The surface this binder covered was mostly helical, a strip of leucine and valine side chains mixed with polar and charged ones, with a phenylalanine in an adjoining loop. It belonged to a tetratricopeptide repeat protein from Ancylomarina, and the sequence here may be just one domain of it.

Target: MIQNKDYILKLIEAAGKAITKMIGFKEKGEYTQALDSLNECYTEHFDSIHIETESNAIKLDLYGNLLKEEAEINLKLGHHDKARNLFQKALETLTKAETQSKTFDLKRNVLIQEIRLALKNNLE

The starting minibinder, 71 residues long: GKEELVRRIRELKRRVAALPPTVDGAFPRGFTGALEDLLVEVQEDEAAARAKLDEYEELFERLLKVLAASQ

Backbone model:
Amino acid sequence: MIQNKDYILKLIEAAGKAITKMIGFKEKGEYTQALDSLNECYTEHFDSIHIETESNAIKLDLYGNLLKEEAEINLKLGHHDKARNLFQKALETLTKAETQSKTFDLKRNVLIQEIRLALKNNLE
Amino acid sequence: GKEELVRRIRELKRRVAALPPTVDGAFPRGFTGALEDLLVEVQEDEAAARAKLDEYEELFERLLKVLAASQ
Repeated sequence: MIQNKDYILKLIEAAGKAITKMIGFKEKGEYTQALDSLNECYTEHFDSIHIETESNAIKLDLYGNLLKEEAEINLKLGHHDKARNLFQKALETLTKAETQSKTFDLKRNVLIQEIRLALKNNLE
Repeated sequence: GKEELVRRIRELKRRVAALPPTVDGAFPRGFTGALEDLLVEVQEDEAAARAKLDEYEELFERLLKVLAASQ
């Protein structure tokens, strides 16, 4: 139990660091390096994730958030097919997190609304 | 202080209640519930409540931008 809690805290820290690093590169217009920051996190912490079988809502929330950020960068780069696929995967991931958590989470629901509007306004 | 946090929470509750009907009703209800819980937390742990309120206000403004862009 303590080890599972330590794993999740480490995952939260890793995802937070990746997003902070990505934002720094994105603000400088360095989109390749921003994507690299997210990919490093995926490779180290999420390389074996299977959304359909993952039961940890926090891990699903973190993964969905990373996918959404990657989708937004691809949208800025004009890679619309890739952005659409990533947004759809983020939505699926966060929807499963909602089901698994059985609690209201404000950040998750804002992310879901952002994804739905991005798909509607830019990619359909 | 605590009084300032309570005023900010109550103001945010009013703004959440005023969200347009295009927002699914479960979302304003859930947010309102979280803010009511935060009023209790202000009395128990002011620093933690302040951090959560800062985040909730940021998320609310982020949501407003998304809704405005949906026109």

All structures and binding effects below were computed, and none was measured. Each round mutated the parent, meaning the best design up to that point.

At the start, Phe27 and Phe31 from the binder's second helix gathered around target Leu106, along with Tyr56 and Leu59 from its third. Further along the third helix, Arg62 formed a salt bridge with target Glu114, Leu63 lay against target Gln113, and Val66 met target Glu114 and Leu117.

Round 1 put phenylalanine in place of Ser70, and predicted affinity stayed about level. The serine had only grazed target Leu117 and Asn121, whereas the ring rested against both and against Lys120. Extra contact near the binder's C-terminus brought no evident benefit, so the parent was retained.

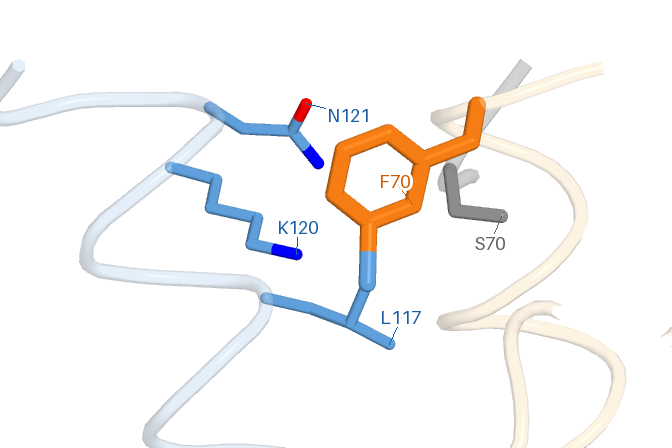
Phenylalanine in place of Ser70 near target Leu117, Lys120 and Asn121, with the old side chain gray, the new one orange and target residues blue. The close-ups each come from a single predicted structure, whose polar contacts are dashed; the description keeps to bonds found in a majority of the models.

Round 2, with asparagine in place of Arg62, ranked worse. Arginine had both leaned on target Glu114 and paired with its charge, despite the nearby positive charge of target Lys68. The short, neutral asparagine hardly reached Glu114, which probably explained the loss. Binder Leu59 also left target Lys107, and a new hydrogen bond from binder Ser70 to target Asn121 did not compensate.

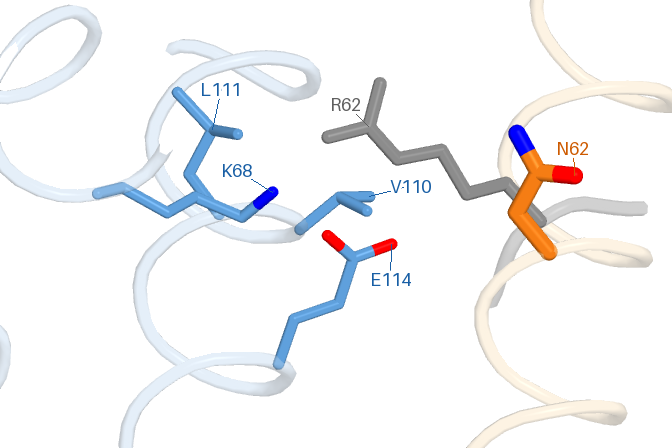
Asparagine in place of Arg62, with target Lys68, Val110, Leu111 and Glu114.

In round 3, glycine in place of Ala69 left the ranking essentially unchanged. Neither residue kept up any contact with the target. Glycine usually destabilizes a helix, but that may have mattered little so near the end of the chain.

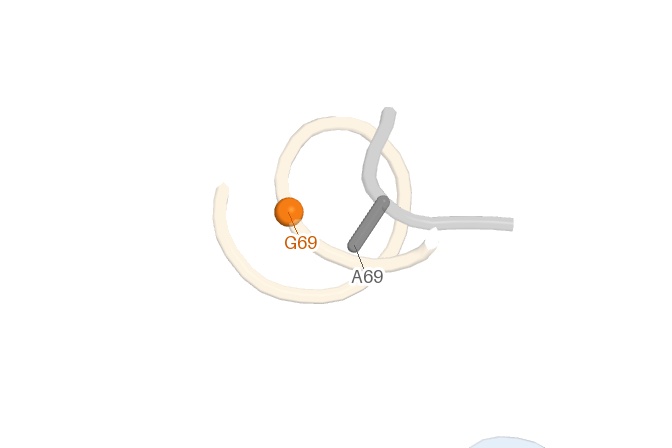
Glycine in place of Ala69, with no target residue near enough to show.

Round 4 combined isoleucine in place of Ala26 with tyrosine in place of Arg62 and was computed to be neutral. Tyrosine lay against target Val110 and Glu114 and hydrogen-bonded to the latter, perhaps making up for the salt bridge in a way asparagine could not. Position 26 lost its faint contact with target Phe104, and binder Val66 came off target Leu117. The starting design remained the parent.

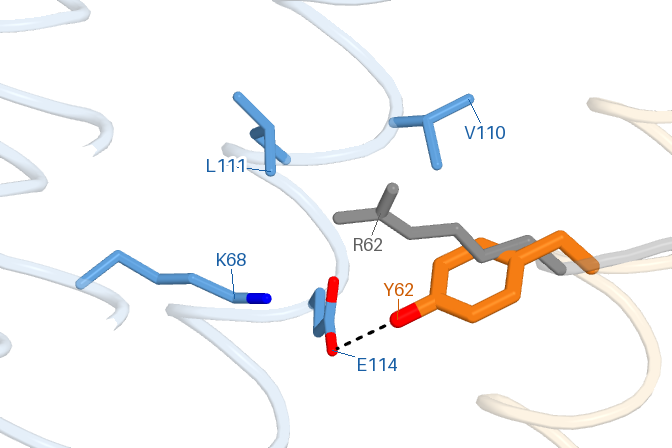
Tyrosine in place of Arg62, beside target Lys68, Val110, Leu111 and Glu114.

With isoleucine in place of Thr22 in round 5, predicted affinity rose. The threonine, in a binder loop, had made no lasting contact, but isoleucine reached target Leu117 and Lys120. A nonpolar side chain plausibly suited both the leucine and the hydrocarbon stem of the lysine. This design became the parent.

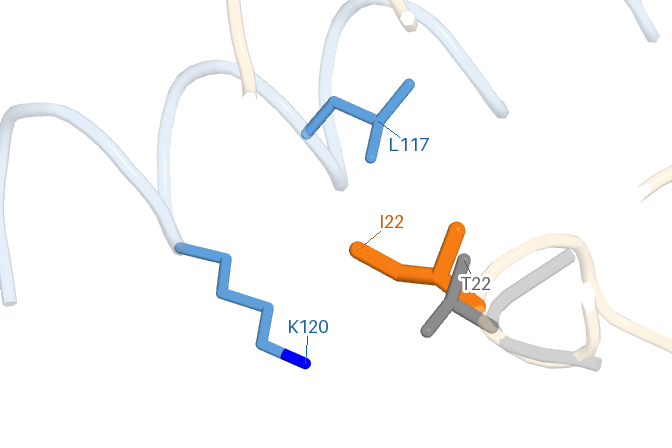
Isoleucine in place of Thr22 near target Leu117 and Lys120, with the old binder superimposed on the new pose.

Round 6 tried isoleucine in place of Val66, and the modelled interface deteriorated. Valine had touched target Glu114 and Leu117, while isoleucine kept only Glu114. The fit at this third-helix position may have been too close to accommodate even one more carbon.

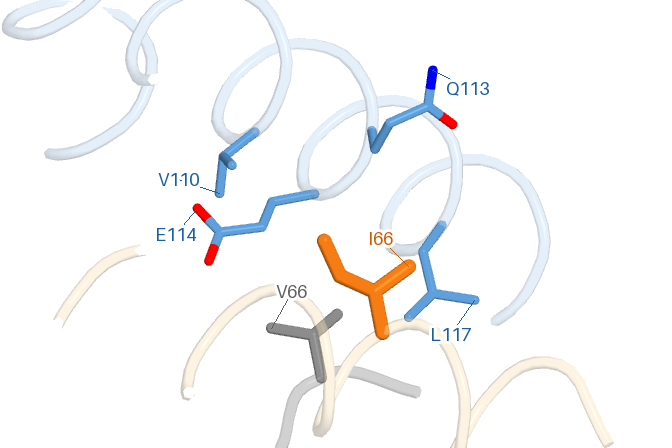
Isoleucine in place of Val66, with target Val110, Gln113, Glu114 and Leu117.

Histidine in place of Leu59 and methionine in place of Leu67, paired in round 7, were computed to be unfavorable. Histidine still met target Leu106 and Lys107, but methionine only brushed target Leu117, where leucine had sat snugly. The more polar ring, the looser contact or both could have been responsible.

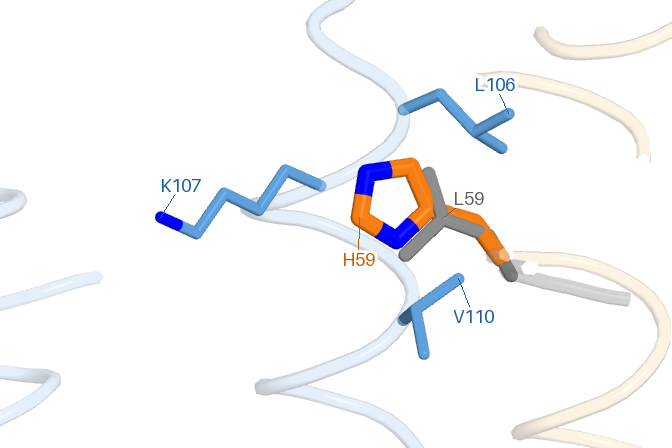
Histidine in place of Leu59, with target Leu106, Lys107 and Val110.

Round 8 brought glutamate in place of Ala26 and methionine in place of Leu59, with little change in predicted affinity. Position 26 stayed clear of the target, and methionine preserved the contacts with target Leu106 and Lys107, as might be expected of a similarly nonpolar residue. Binder Asp24 gained a backbone hydrogen bond to target Gln113 and binder Arg62 reached target Val110, but the parent was not displaced.

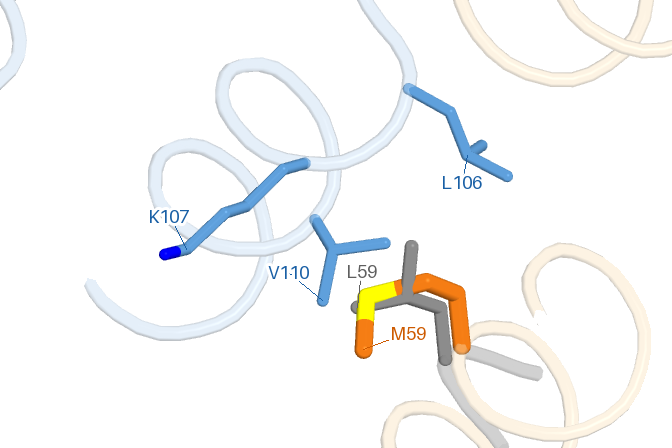
Methionine in place of Leu59, beside target Leu106, Lys107 and Val110.

Round 9 put leucine in place of Phe31 and glutamate in place of Leu59, and predicted affinity fell. Both positions still touched target Leu106, and position 59 kept target Lys107, though binder Arg62 no longer nestled against target Glu114. A carboxylate beside a leucine was probably costly to strip of water, but the smaller side chain at 31 could also have contributed.

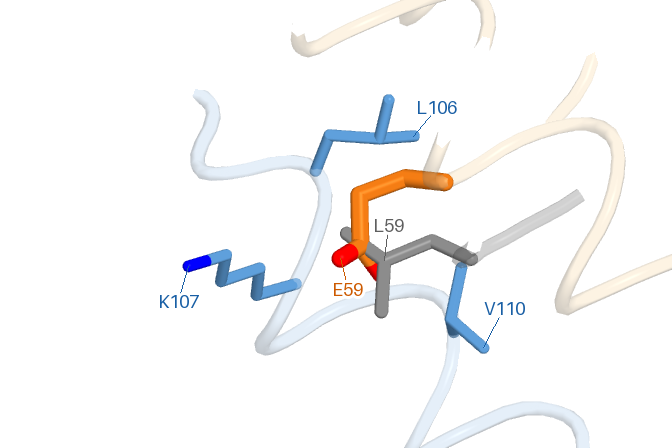
Glutamate in place of Leu59, near target Leu106, Lys107 and Val110.

With arginine in place of Glu58 and valine in place of Leu67, round 10 ranked better. Position 58 had no stable target contact before or after, and valine made less contact with target Leu117 than leucine had. Binder Asp24 gained the backbone hydrogen bond to target Gln113, but that had also appeared in round 8 without benefit. The contacts did not explain the gain, and neither mutation could be credited alone. Both were carried forward.

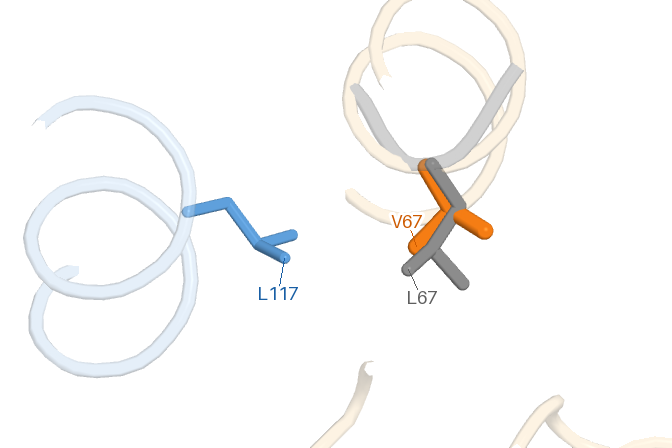
Valine in place of Leu67, next to target Leu117.

In round 11, glutamate in place of Asp24 was computed to be unfavorable. This loop residue gave up its backbone hydrogen bond to target Gln113 and formed a salt bridge with target Arg116. Since the charge was unchanged, the longer side chain may have suited the loop's shape less well.

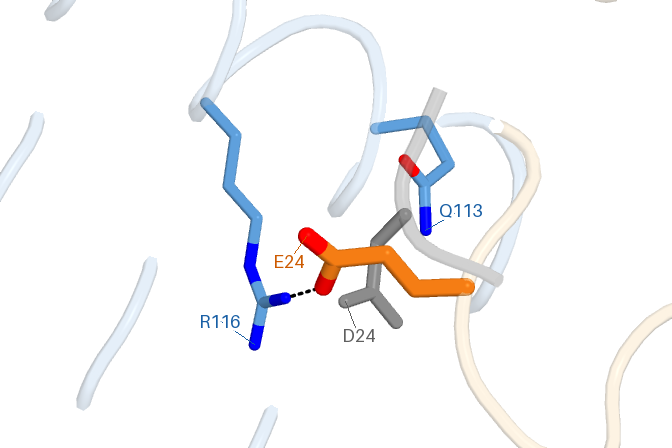
Glutamate in place of Asp24, with target Gln113 and Arg116.

Round 12 introduced glutamate in place of Phe31, and the modelled interface deteriorated. The ring had covered target Leu106, whereas glutamate lay against target Phe104 and the binder shifted. Binder Ile22, Asp24 and Phe27 lost their respective contacts with target Leu117, Gln113 and Asn109, while the third helix picked up others. Placing a charge in the nonpolar cluster seemed to have unsettled the wider interface.

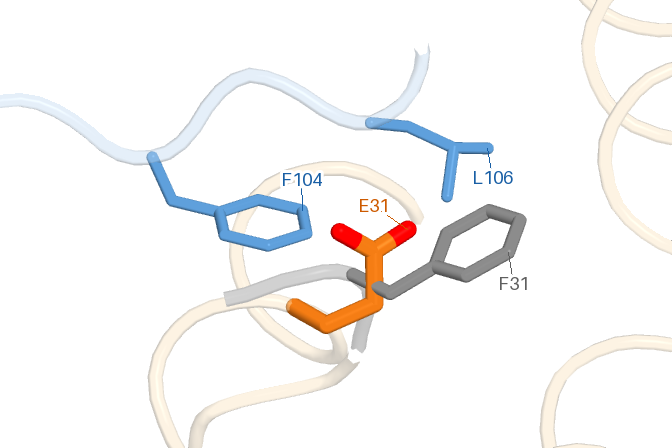
Glutamate in place of Phe31 near target Phe104 and Leu106, with the old binder overlaid on the new pose.

When round 13 put glutamine in place of Leu59 and tyrosine in place of Val67, predicted affinity fell sharply. Glutamine retained target Leu106 and Lys107. Tyrosine settled against target Leu117, but binder Ile22 lost that same leucine, and binder Asp24 lost its hydrogen bond to target Gln113. The bulky ring may have crowded out the loop, although its effect could not be separated from the added polarity at 59.

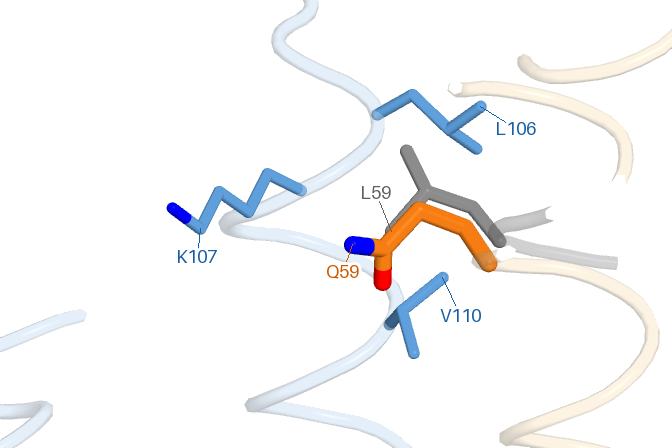
Glutamine in place of Leu59, with target Leu106, Lys107 and Val110.

Round 14 placed leucine in place of Ala34, and the modelled interface improved. From the second helix, alanine had reached only target Phe104, while leucine spanned both Phe104 and Leu106. The larger side chain probably buried more of this nonpolar patch, extending the cluster around Phe27 and Phe31 of the binder. It was kept in the new parent.

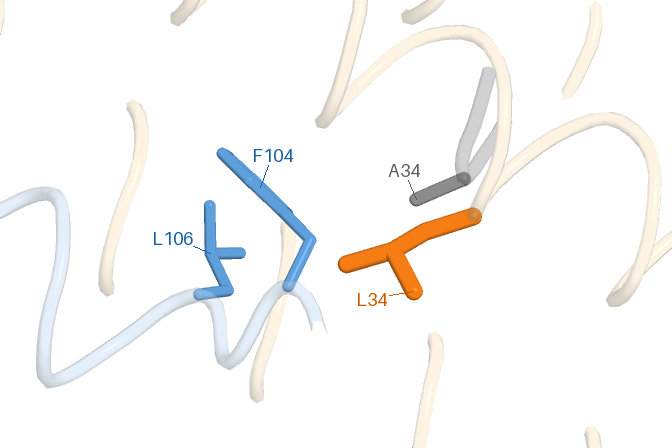
Leucine in place of Ala34, with target Phe104 and Leu106.

Round 15, with glutamate in place of Asp24 and tyrosine in place of Phe60, ranked far worse. Aspartate had only skimmed target Gln113 in this parent, and glutamate lightly touched Gln113 and Arg116. Binder Ser70 lost its hydrogen bond to target Asn121. These modest changes hardly accounted for so large a drop. Position 60 engaged the target in neither form, so any effect there was presumably indirect, perhaps through the binder's own fold.

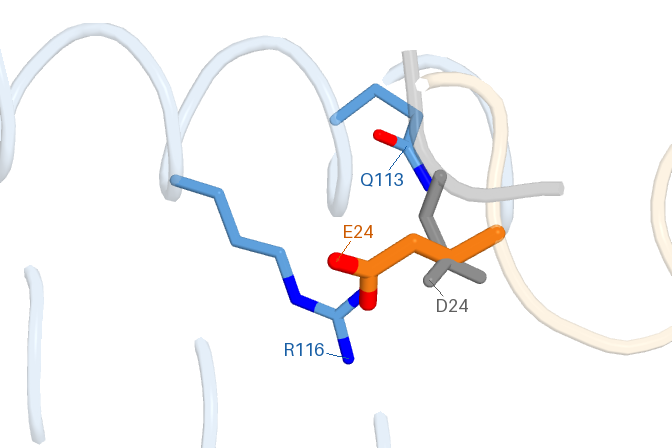
Glutamate in place of Asp24, near target Gln113 and Arg116.

Aspartate in place of Tyr56 in round 16 left predicted affinity about where it was, and the parent stood. Both side chains contacted target Leu106. Tolerance of such a drastic swap suggested that this position contributed less than others around that leucine.

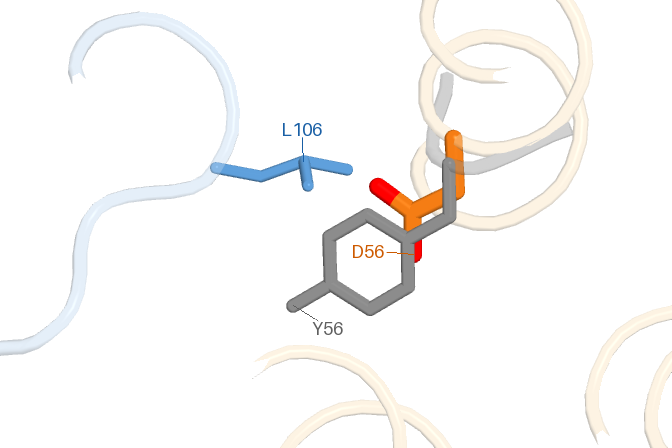
Aspartate in place of Tyr56, beside target Leu106.

Round 17 paired glutamate in place of Asp24 with alanine in place of Phe31 and ranked worse. Position 24 exchanged a glancing contact with target Gln113 for one with Phe104. Alanine also met target Phe104, giving up the ring's contact with Leu106, while binder Leu63 gained target Val110 and Gln113. Either mutation could have hurt, since both positions had proved sensitive when changed alone.

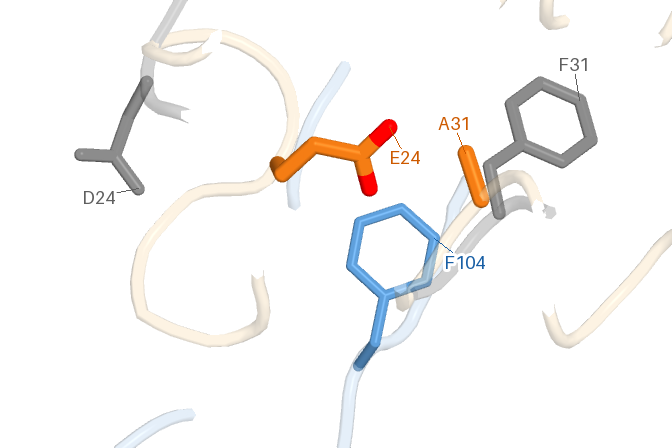
Glutamate in place of Asp24 and alanine in place of Phe31 near target Phe104, with the old binder superimposed on the new pose.

The best design overall came from round 14. It carried Ile22, Leu34, Arg58 and Val67, ranked far better than the start, and had a confidently predicted interface.

Its sequence: GKEELVRRIRELKRRVAALPPIVDGAFPRGFTGLLEDLLVEVQEDEAAARAKLDEYERLFERLLKVVAASQ

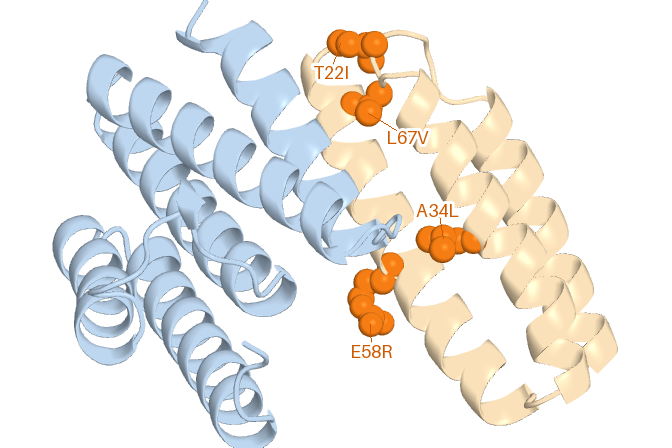
The whole final complex, with the target pale blue, the binder pale orange and side chains that differ from the start as orange spheres.

Taken together, the predictions favored generous nonpolar cover for target Phe104 and Leu106. Binder Phe27, never mutated, lay across both and extended to target Asn109, Val110 and Gln113. Around it, the preferred residues were phenylalanine at 31, leucine over alanine at 34, and leucine at 59, where methionine appeared acceptable. At the other end of the site, target Leu117 was best served by isoleucine at binder position 22 and valine at 66. Between these patches, target Glu114 seemed to want a long partner at binder position 62 that could also make a polar bond, either arginine or possibly tyrosine. Arg58 and Val67 were supported only as a pair.

The predictions argued against glutamate at binder positions 24 and 31, asparagine at 62 and isoleucine at 66. Designs with a polar residue at 59, a smaller nonpolar one at 31, methionine or tyrosine at 67, or tyrosine at 60 also ranked worse, though always alongside another mutation. Positions 26, 56, 69 and 70 appeared tolerant of what was tried there, but offered no gain in predicted affinity.